Designing a minibinder against a Burkholderiaceae DUF4145 domain-containing protein

The target is a DUF4145 domain-containing protein from Burkholderiaceae.

Target sequence: MAKWWLQSPIFGNPTLMICKEVYRALQNNQPHLAAMGVRAVLEQAMIDKIGGDRRSFSSNLNELYNQGHVSLLMRQRLESVLDVGSATIHRGHTPSESDLTTLVDIMEHVIESLYIHEPEVKRMAERVPPRPPSTAKSKKGSDEDP

Starting binder sequence: NELEEIKEELKKLQKELEEYPKNPKFLKFSIRLMKLFIKMAKSLSDDNKEFFKELLSEAEGFVAKLEEEEKEEKQ

A model of the two together, with the target as the first chain:
């Protein structure tokens, strides 16, 4: 029952340490490290939730969307967020303080959604009584409609 | 043993945040991170609630302290 600790990216792997490094970089006025750290947190969280690395951030994010963890709109936002980290590493971009605040806000939202809200919703759904069978669709039509 | 590792990581986080609030503009992020940890710990199964009870109480007190520091920095 209580094995989620071992599989939680925040408690059982380095995602928590990367989160702490983001705040350390912000405290030390290191905007490049902070932006890179946000990207690393998000990439690690995506890989953990989809069950493996699809070998690019775009492929990992697409799979996160395909598995239903994020909306299409959030997928598009996350592509922009991850590109700031890539621009910092590869193109020498220095994010503004306002940009860093936005990156951290999105990081926290995604972490909360994936690691708190999803498990809470799963437990809530397990307590809901099963829907009664529909006479119109319960047997044959549902397999052929998708 | 696994629970002790998690408990030690939570204590390390609190200690690091106590030692690290040098930039008032980002103190809110330390508060947000600690609140996220508290939410995750509270969503634990009943089997783990007693194990984390004292730590959660200390973590909530730490958050309240940081929030008071944040208010003072804005004044």
């Amino acid at each position: 029952m209580a094995k989620w600790w071992l599989q939680s990216p925040i408690f059982g792997n380095p995602t928590l340490m990367i989160c702490k490094e983001v705040y350390r970089a912000l405290q030390n006025n290191q905007p490049h490290l902070a932006a890179m750290g946000v990207r690393a947190v998000l990439e690690q969280a995506m890989i953990d939730k989809i069950g493996g690395d699809r070998r690019s951030f775009s492929s990992n994010l697409n799979e996160l969307y395909n598995q239903g963890h994020v909306s299409l709109l959030m997928r598009q936002r996350l592509e922009s967020v991850l590109d700031v980290g890539s621009a910092t590493i590869h193109r020498g971009h220095t994010p503004s303080e306002s940009d860093l605040t936005t990156l951290v806000d999105i990081m926290e939202h995604v972490i909360e959604s994936l690691y708190i809200h999803e498990p809470e919703v799963k437990r809530m759904a397990e307590r809901v009584p099963p829907r009664p069978p529909s006479t119109a669709k319960s047997k044959k039509g549902s397999d052929e409609d998708p | 043993n696994e629970l002790e590792e998690i408990k030690e990581e939570l204590k390390k986080l609190q200690k690091e945040l106590e030692e690290y609030p040098k930039n008032p503009k980002f103190l809110k992020f330390s508060i947000r991170l600690m609140k996220l940890f508290i939410k995750m710990a509270k969503s634990l199964s009943d089997d783990n609630k007693e194990f984390f009870k004292e730590l959660l109480s200390e973590a909530e007190g730490f958050v309240a302290k940081l929030e008071e520091e944040e208010k003072e920095e804005k004044q």

Every structure and binding effect described here is a computed prediction, and none has been measured.

Trial 1. The starting binder is our first baseline, and it receives R32S/A41Q in helix 2. It has no reliable placement on the target, so neither old residue has contacts we can assign. The calculation disfavors the pair. The variant cannot be placed reliably either, which leaves the result unexplained.

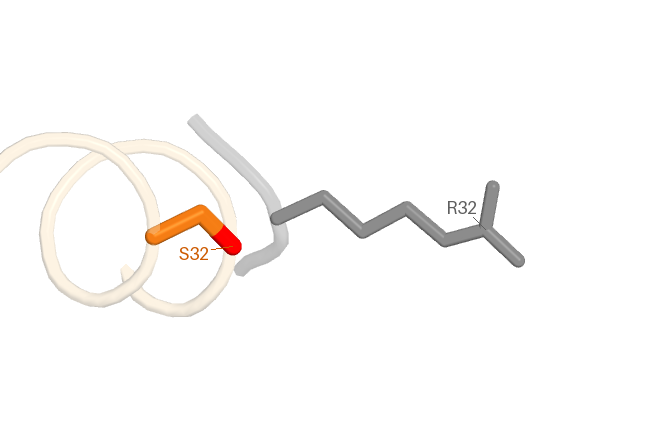
R32S, with the old binder laid onto the new pose and no target residue near enough to draw; close-ups show old side chains in gray, new ones in orange and target residues in blue. Only one of the repeated predictions is pictured each time, with dashes for its possible hydrogen bonds; the text goes by what most predictions agree on, which may be fewer bonds.

Trial 2. E16K/K28R reverses a charge in helix 1 and exchanges one positive side chain for another in helix 2, again with no known contacts. This too is disfavored. The binder's position remains uncertain, so we cannot tie the result to any charge pairing.

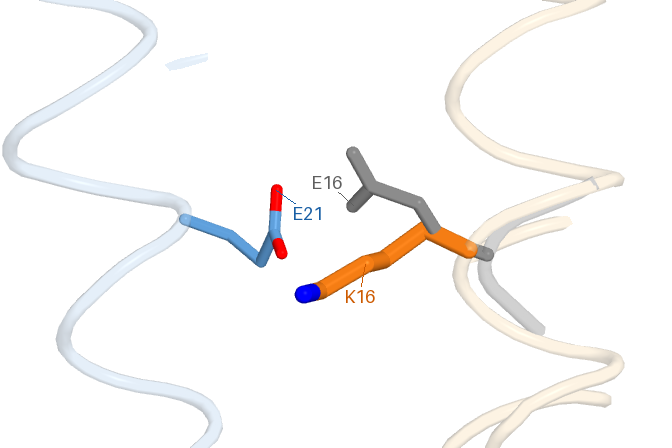
E16K near target E21, with the old binder laid onto the new pose.

Trial 3. P21K/L27N replaces a loop proline and a helix 2 leucine, neither with an assignable partner. The calculation prefers the baseline. Loosening the loop or removing a hydrophobic side chain might unsettle the binder's fold, but no dependable complex emerges to tell us.

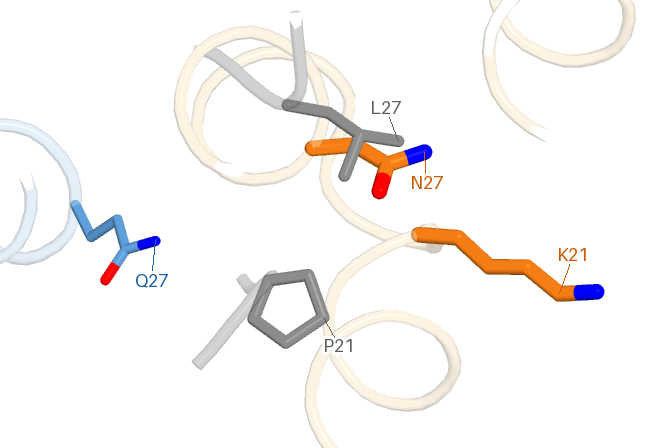
P21K/L27N, shown with target Q27.

Trial 4. Y20E/N23Q puts an acid and a longer amide into the loop of the same unplaced binder. The variant is disfavored, and we stay with the starting sequence. Once more, there are no trustworthy contacts to interpret.

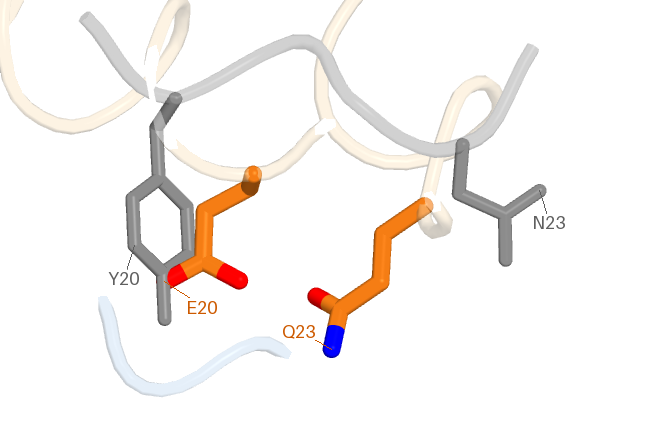
Y20E/N23Q, with the old binder laid onto the new pose and no target residue within drawing distance.

Trial 5. Y20M/F29Y/M40L changes one loop residue and two in helix 2, none with established contacts. The modelled interface improves, and this becomes the baseline. The binder now has a defined position: its M20 lies against target R24, its Y29 against target Y23, L26 and Q27, and its L40 among target I10, I111 and I116. Leucine plausibly suits that cluster of isoleucines, while flexible methionine can follow an arginine's hydrocarbon stem. Since the substitutions arrive together, none can take sole credit.

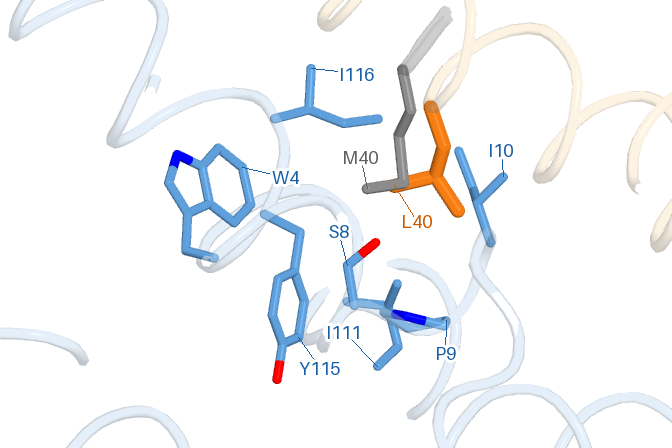
M40L among target W4, S8, P9, I10, I111, Y115 and I116.

Trial 6. K28R/K39Y alters two binder lysines: K28 grazes target T101, and K39 forms a salt bridge with target E112. The calculation strongly disfavors the change. The binder no longer docks convincingly, perhaps because neutral tyrosine cannot replace the salt bridge, although K28R may contribute.

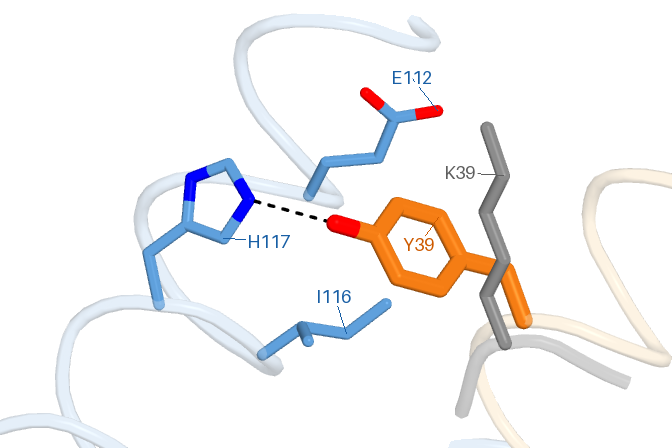
K39Y beside target E112, I116 and H117.

Trial 7. Next is E9F/Y29F. Binder E9 has no consistent partner, while binder Y29 rests against target Y23, L26 and Q27. The modelled interface deteriorates sharply. With the placement now uncertain, we cannot separate the effect of losing the tyrosine hydroxyl from that of replacing a helix 1 charge with an oily ring.

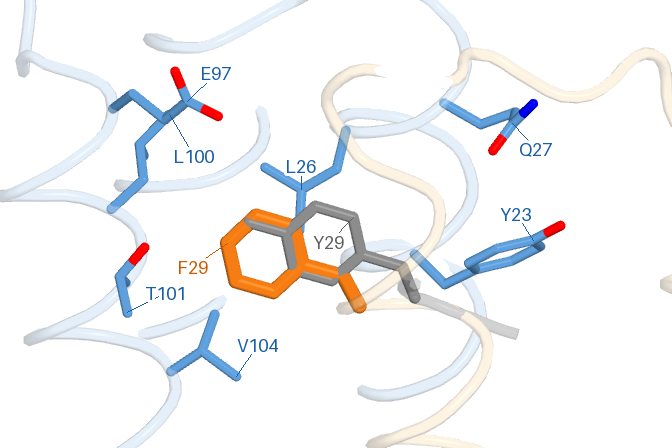
Y29F with target Y23, L26, Q27, E97, L100, T101 and V104.

Trial 8. L36F/K39A enlarges a leucine that sits against target I111 and E112, and trims the lysine paired with that same E112. It is disfavored by the calculation. No clear binding arrangement survives; crowding at binder position 36 and the missing positive charge are both possible causes.

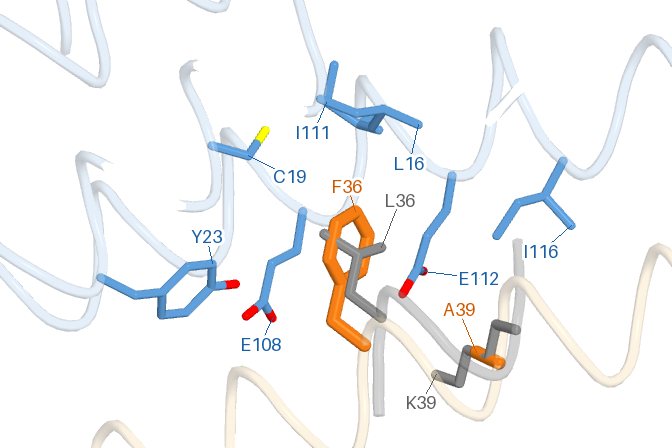
L36F/K39A with target L16, C19, Y23, E108, I111, E112 and I116.

Trial 9. In L13E/K28R/L36Y, the outgoing L13 touches target K20, the binder's K28 brushes target T101, and its L36 meets target I111 and E112. The combination is heavily disfavored. Docking again becomes unreliable. A second setback involving a ring at binder position 36 hints at limited room, though the accompanying substitutions cloud that reading.

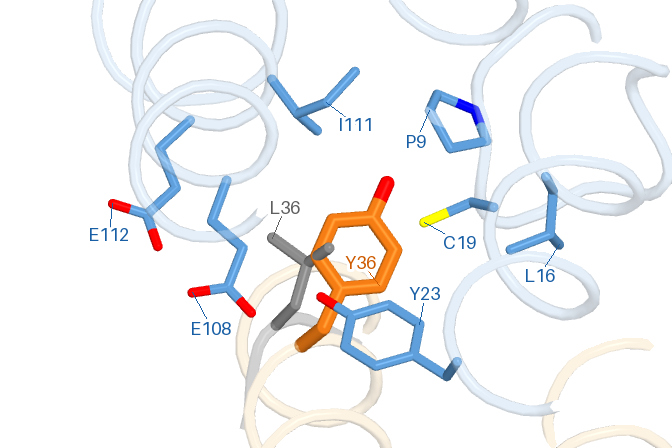
L36Y laid onto the earlier design's pose, with target residues including Y23, E108, I111 and E112.

Trial 10. K25E/S43Q/L44V reaches both ends of helix 2. Binder K25 hydrogen-bonds to target N29 and pairs with target E97; binder S43 and L44 touch target I116 and F11, respectively. We see a large deterioration in the modelled interface. Repulsion between the new glutamate and target E97 is a reasonable suspect, but the variant's position is too uncertain to confirm it.

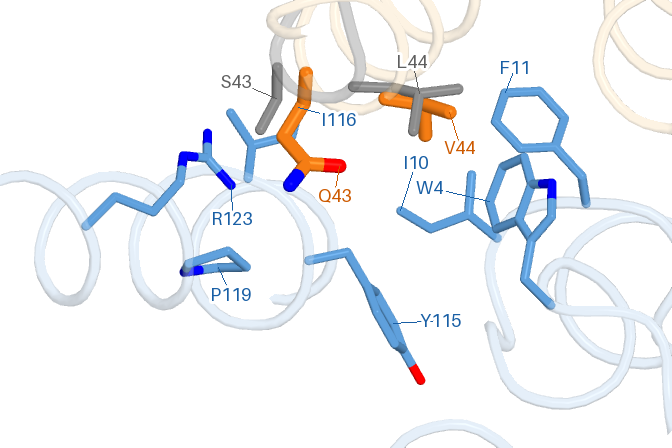
S43Q/L44V with target W4, I10, F11, Y115, I116, P119 and R123.

Trial 11. E16M/L36I/K39N replaces the glutamate bridging target K20 and R24, the leucine against target I111 and E112, and the lysine paired with target E112. The calculation comes out strongly against it. The binder loses its defined placement, plausibly because neutral side chains give up salt bridges on two helices at once. Isoleucine's branching near the backbone may also fit poorly.

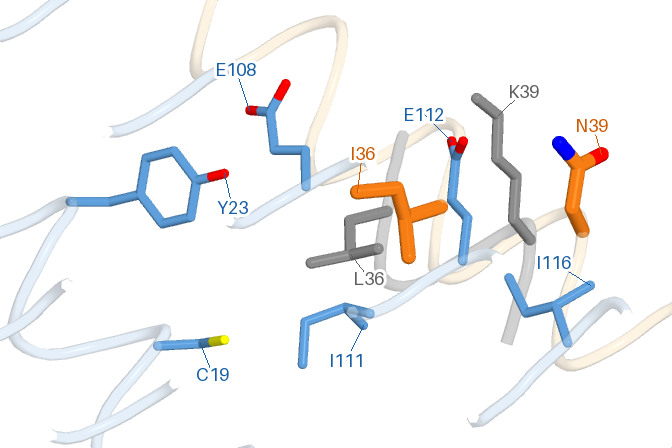
L36I/K39N with target C19, Y23, E108, I111, E112 and I116.

Trial 12. E16Y/L44M revisits the partner of target K20 and R24, along with the leucine touching target F11. The pair is disfavored, so the design from trial 5 remains the baseline. No new contacts can be trusted, but both substitutions tried at position 16 on this baseline remove an acid facing two positive residues, suggesting that its charge matters.

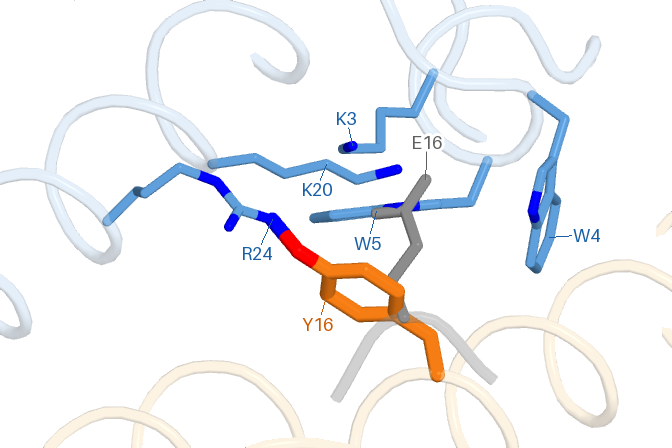
E16Y with target K3, W4, W5, K20 and R24.

Trial 13. L33E/L44K turns two binder leucines into charged residues. L33 lies against target K20 and Y23, and L44 against target F11. The calculation strongly favors the pair, and we carry both forward. Binder E33 keeps contact with target Y23 while adding a salt bridge to target R24 and a hydrogen bond to target Q27. Binder K44 only skims target F11. Elsewhere, binder L40 leaves target I10, while binder E9 settles against target I10 and F11 and hydrogen-bonds to the latter's backbone. Glutamate probably suits position 33 because its stem can pack while its tip satisfies polar neighbors, though its contribution is not isolated.

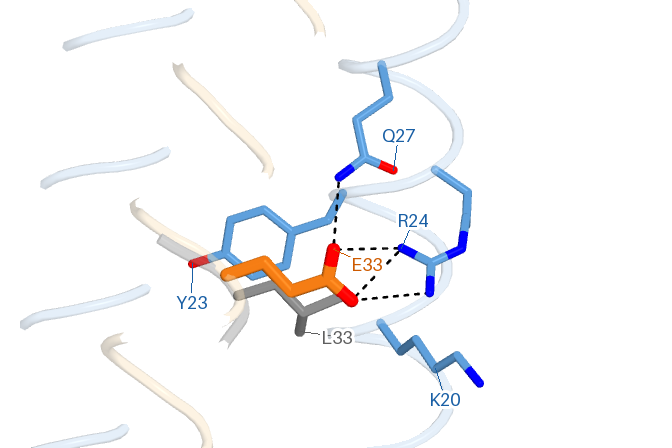
L33E with target K20, Y23, R24 and Q27.

Trial 14. Y29F/S30K changes the tyrosine now lying against target L26 and V104, and a serine hydrogen-bonded to target Q27. The modelled interface deteriorates greatly. The binder shifts, and its E9 loses hold of target I10 and F11. Binder F29 still touches target L26 and makes a backbone hydrogen bond with target Q27. Binder K30 rests on that glutamine but brings its positive charge close to target R24, so repulsion and the loss of serine's hydrogen bond are likely contributors.

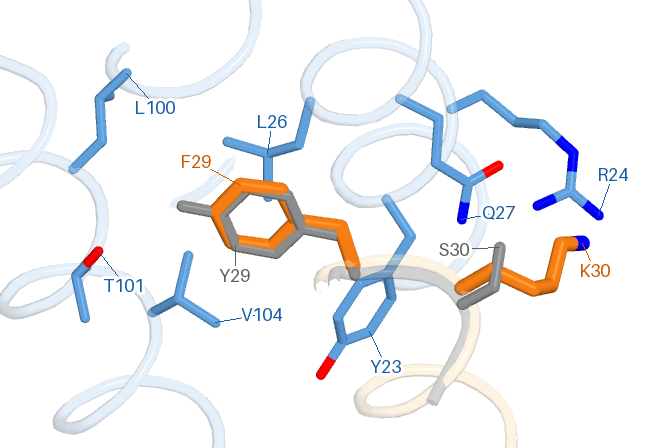
Y29F/S30K with target Y23, R24, L26, Q27, L100, T101 and V104.

Trial 15. K25I/S43F introduces two hydrophobic side chains. Binder K25 engages target N29 and E97, while binder S43 touches target I116 and has a backbone hydrogen bond with target R123. The variant is disfavored. Its I25 makes only glancing contacts, and its F43 spreads across target I116, P119, E120 and R123. Binder K28 and Y29 pick up target E97, but binder M20 and F37 lose target Q27 and K20, respectively. The bulky ring may gain local packing at the expense of fit elsewhere.

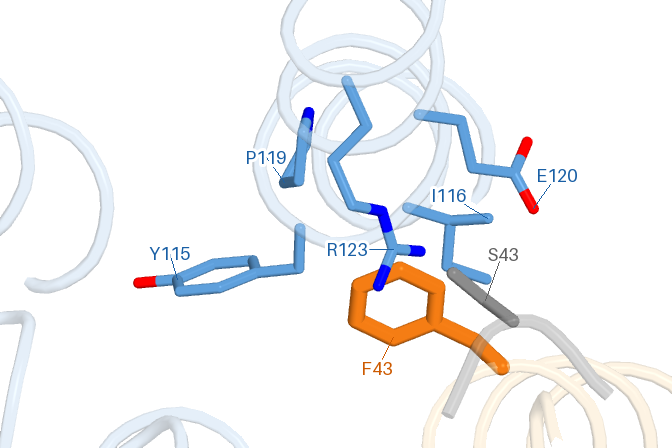
S43F with target Y115, I116, P119, E120 and R123.

Trial 16. K25I/F26V again removes the lysine that engages target N29 and E97, this time also shrinking a phenylalanine that touches target Q27. The modelled interface improves, giving us a new baseline. Binder V26 keeps the contact with target Q27, while binder I25 just brushes target L26 and E97. These contacts do not explain the gain, although the salt bridge from position 25 appears dispensable here.

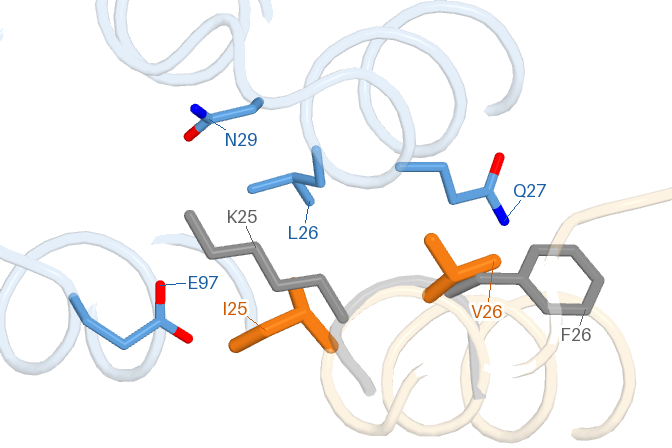
K25I/F26V with target L26, Q27, N29 and E97.

Trial 17. In Y29F/F52M, the outgoing tyrosine contacts target L26 and V104 and now hydrogen-bonds to target E97; binder F52, in helix 3, has no lasting target contact. The calculation finds essentially no difference, and the baseline stays. Binder F29 preserves the packing without the hydrogen bond, and binder I25 settles against target E97. The ring seems to matter more than its hydroxyl here, which casts suspicion on the companion substitutions in trials 7 and 14, although those baselines differ.

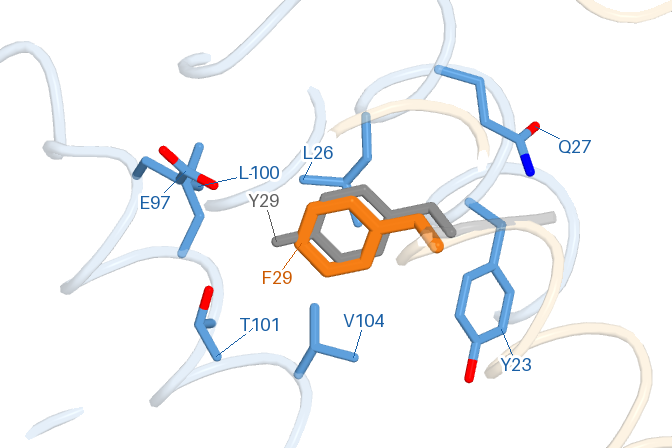
Y29F surrounded by target Y23, L26, Q27, E97, L100, T101 and V104.

Trial 18. E5K/S43K replaces a glutamate in light contact with target Q7, S8 and P9, and the serine against target I116. The modelled interface deteriorates. Binder K5 finds no steady partner. Binder K43 reaches target W5, I116 and E120, forming a salt bridge with the last, but also approaches target R123. Repulsion there may offset the new pairing, and the charge reversal at position 5 could carry its own cost.

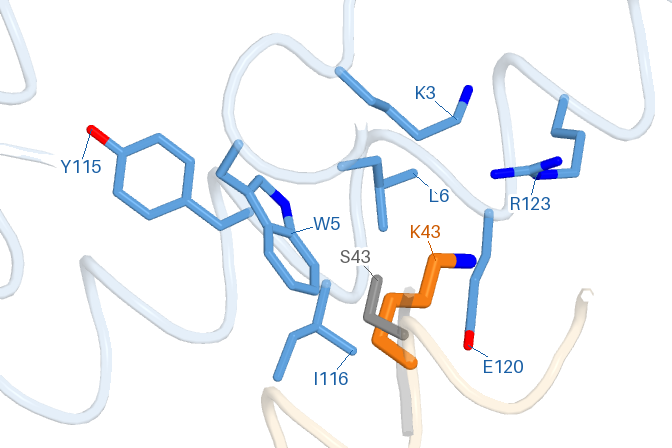
S43K with target K3, W5, L6, Y115, I116, E120 and R123.

The best design overall comes from trial 16 and carries Y20M/K25I/F26V/F29Y/L33E/M40L/L44K. The calculation strongly favors it over the start and predicts its interface with confidence.

Final binder sequence: NELEEIKEELKKLQKELEEMPKNPIVLKYSIREMKLFIKLAKSKSDDNKEFFKELLSEAEGFVAKLEEEEKEEKQ

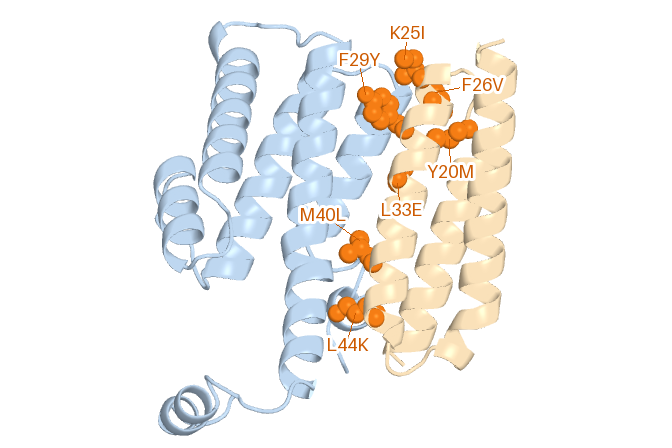
The whole final complex, with the target in pale blue, the binder in pale orange and side chains that differ from the start as orange spheres.

So what does this target want? The predictions favor a binder whose helix 2 supplies a strip of hydrophobic packing. An aromatic ring at position 29 covers target L26 and V104, with tyrosine and phenylalanine apparently comparable in the final setting. Binder L36 meets target Y23, I111 and E112, binder F37 meets target F11, and binder L40 meets target L16 and I116. Alongside, binder M20 and V26 rest against target Q27.

Around that strip, the predictions favor complementary charges. Glutamates at binder positions 16 and 33 face the positive patch of target K20 and R24, and binder D46 pairs with target R123. Binder K28, R32 and K39 answer the acidic run of target E97, D105, E108 and E112. Hydrogen bonds join binder S30 and E33 to target Q27, and binder E9 to target S8 and the backbone of target F11. Some of these roles rest on the final model alone.

The cautions are inferences, since every trial combines substitutions. The calculation disfavors designs that remove the charge at binder position 16 or 39, replace its L36 with an aromatic residue or isoleucine, enlarge its S43, or put a lysine beside target R24 or R123. It favors hydrophobic side chains of fitting size, bordered by opposite charges, with small serines kept at binder positions 30 and 43.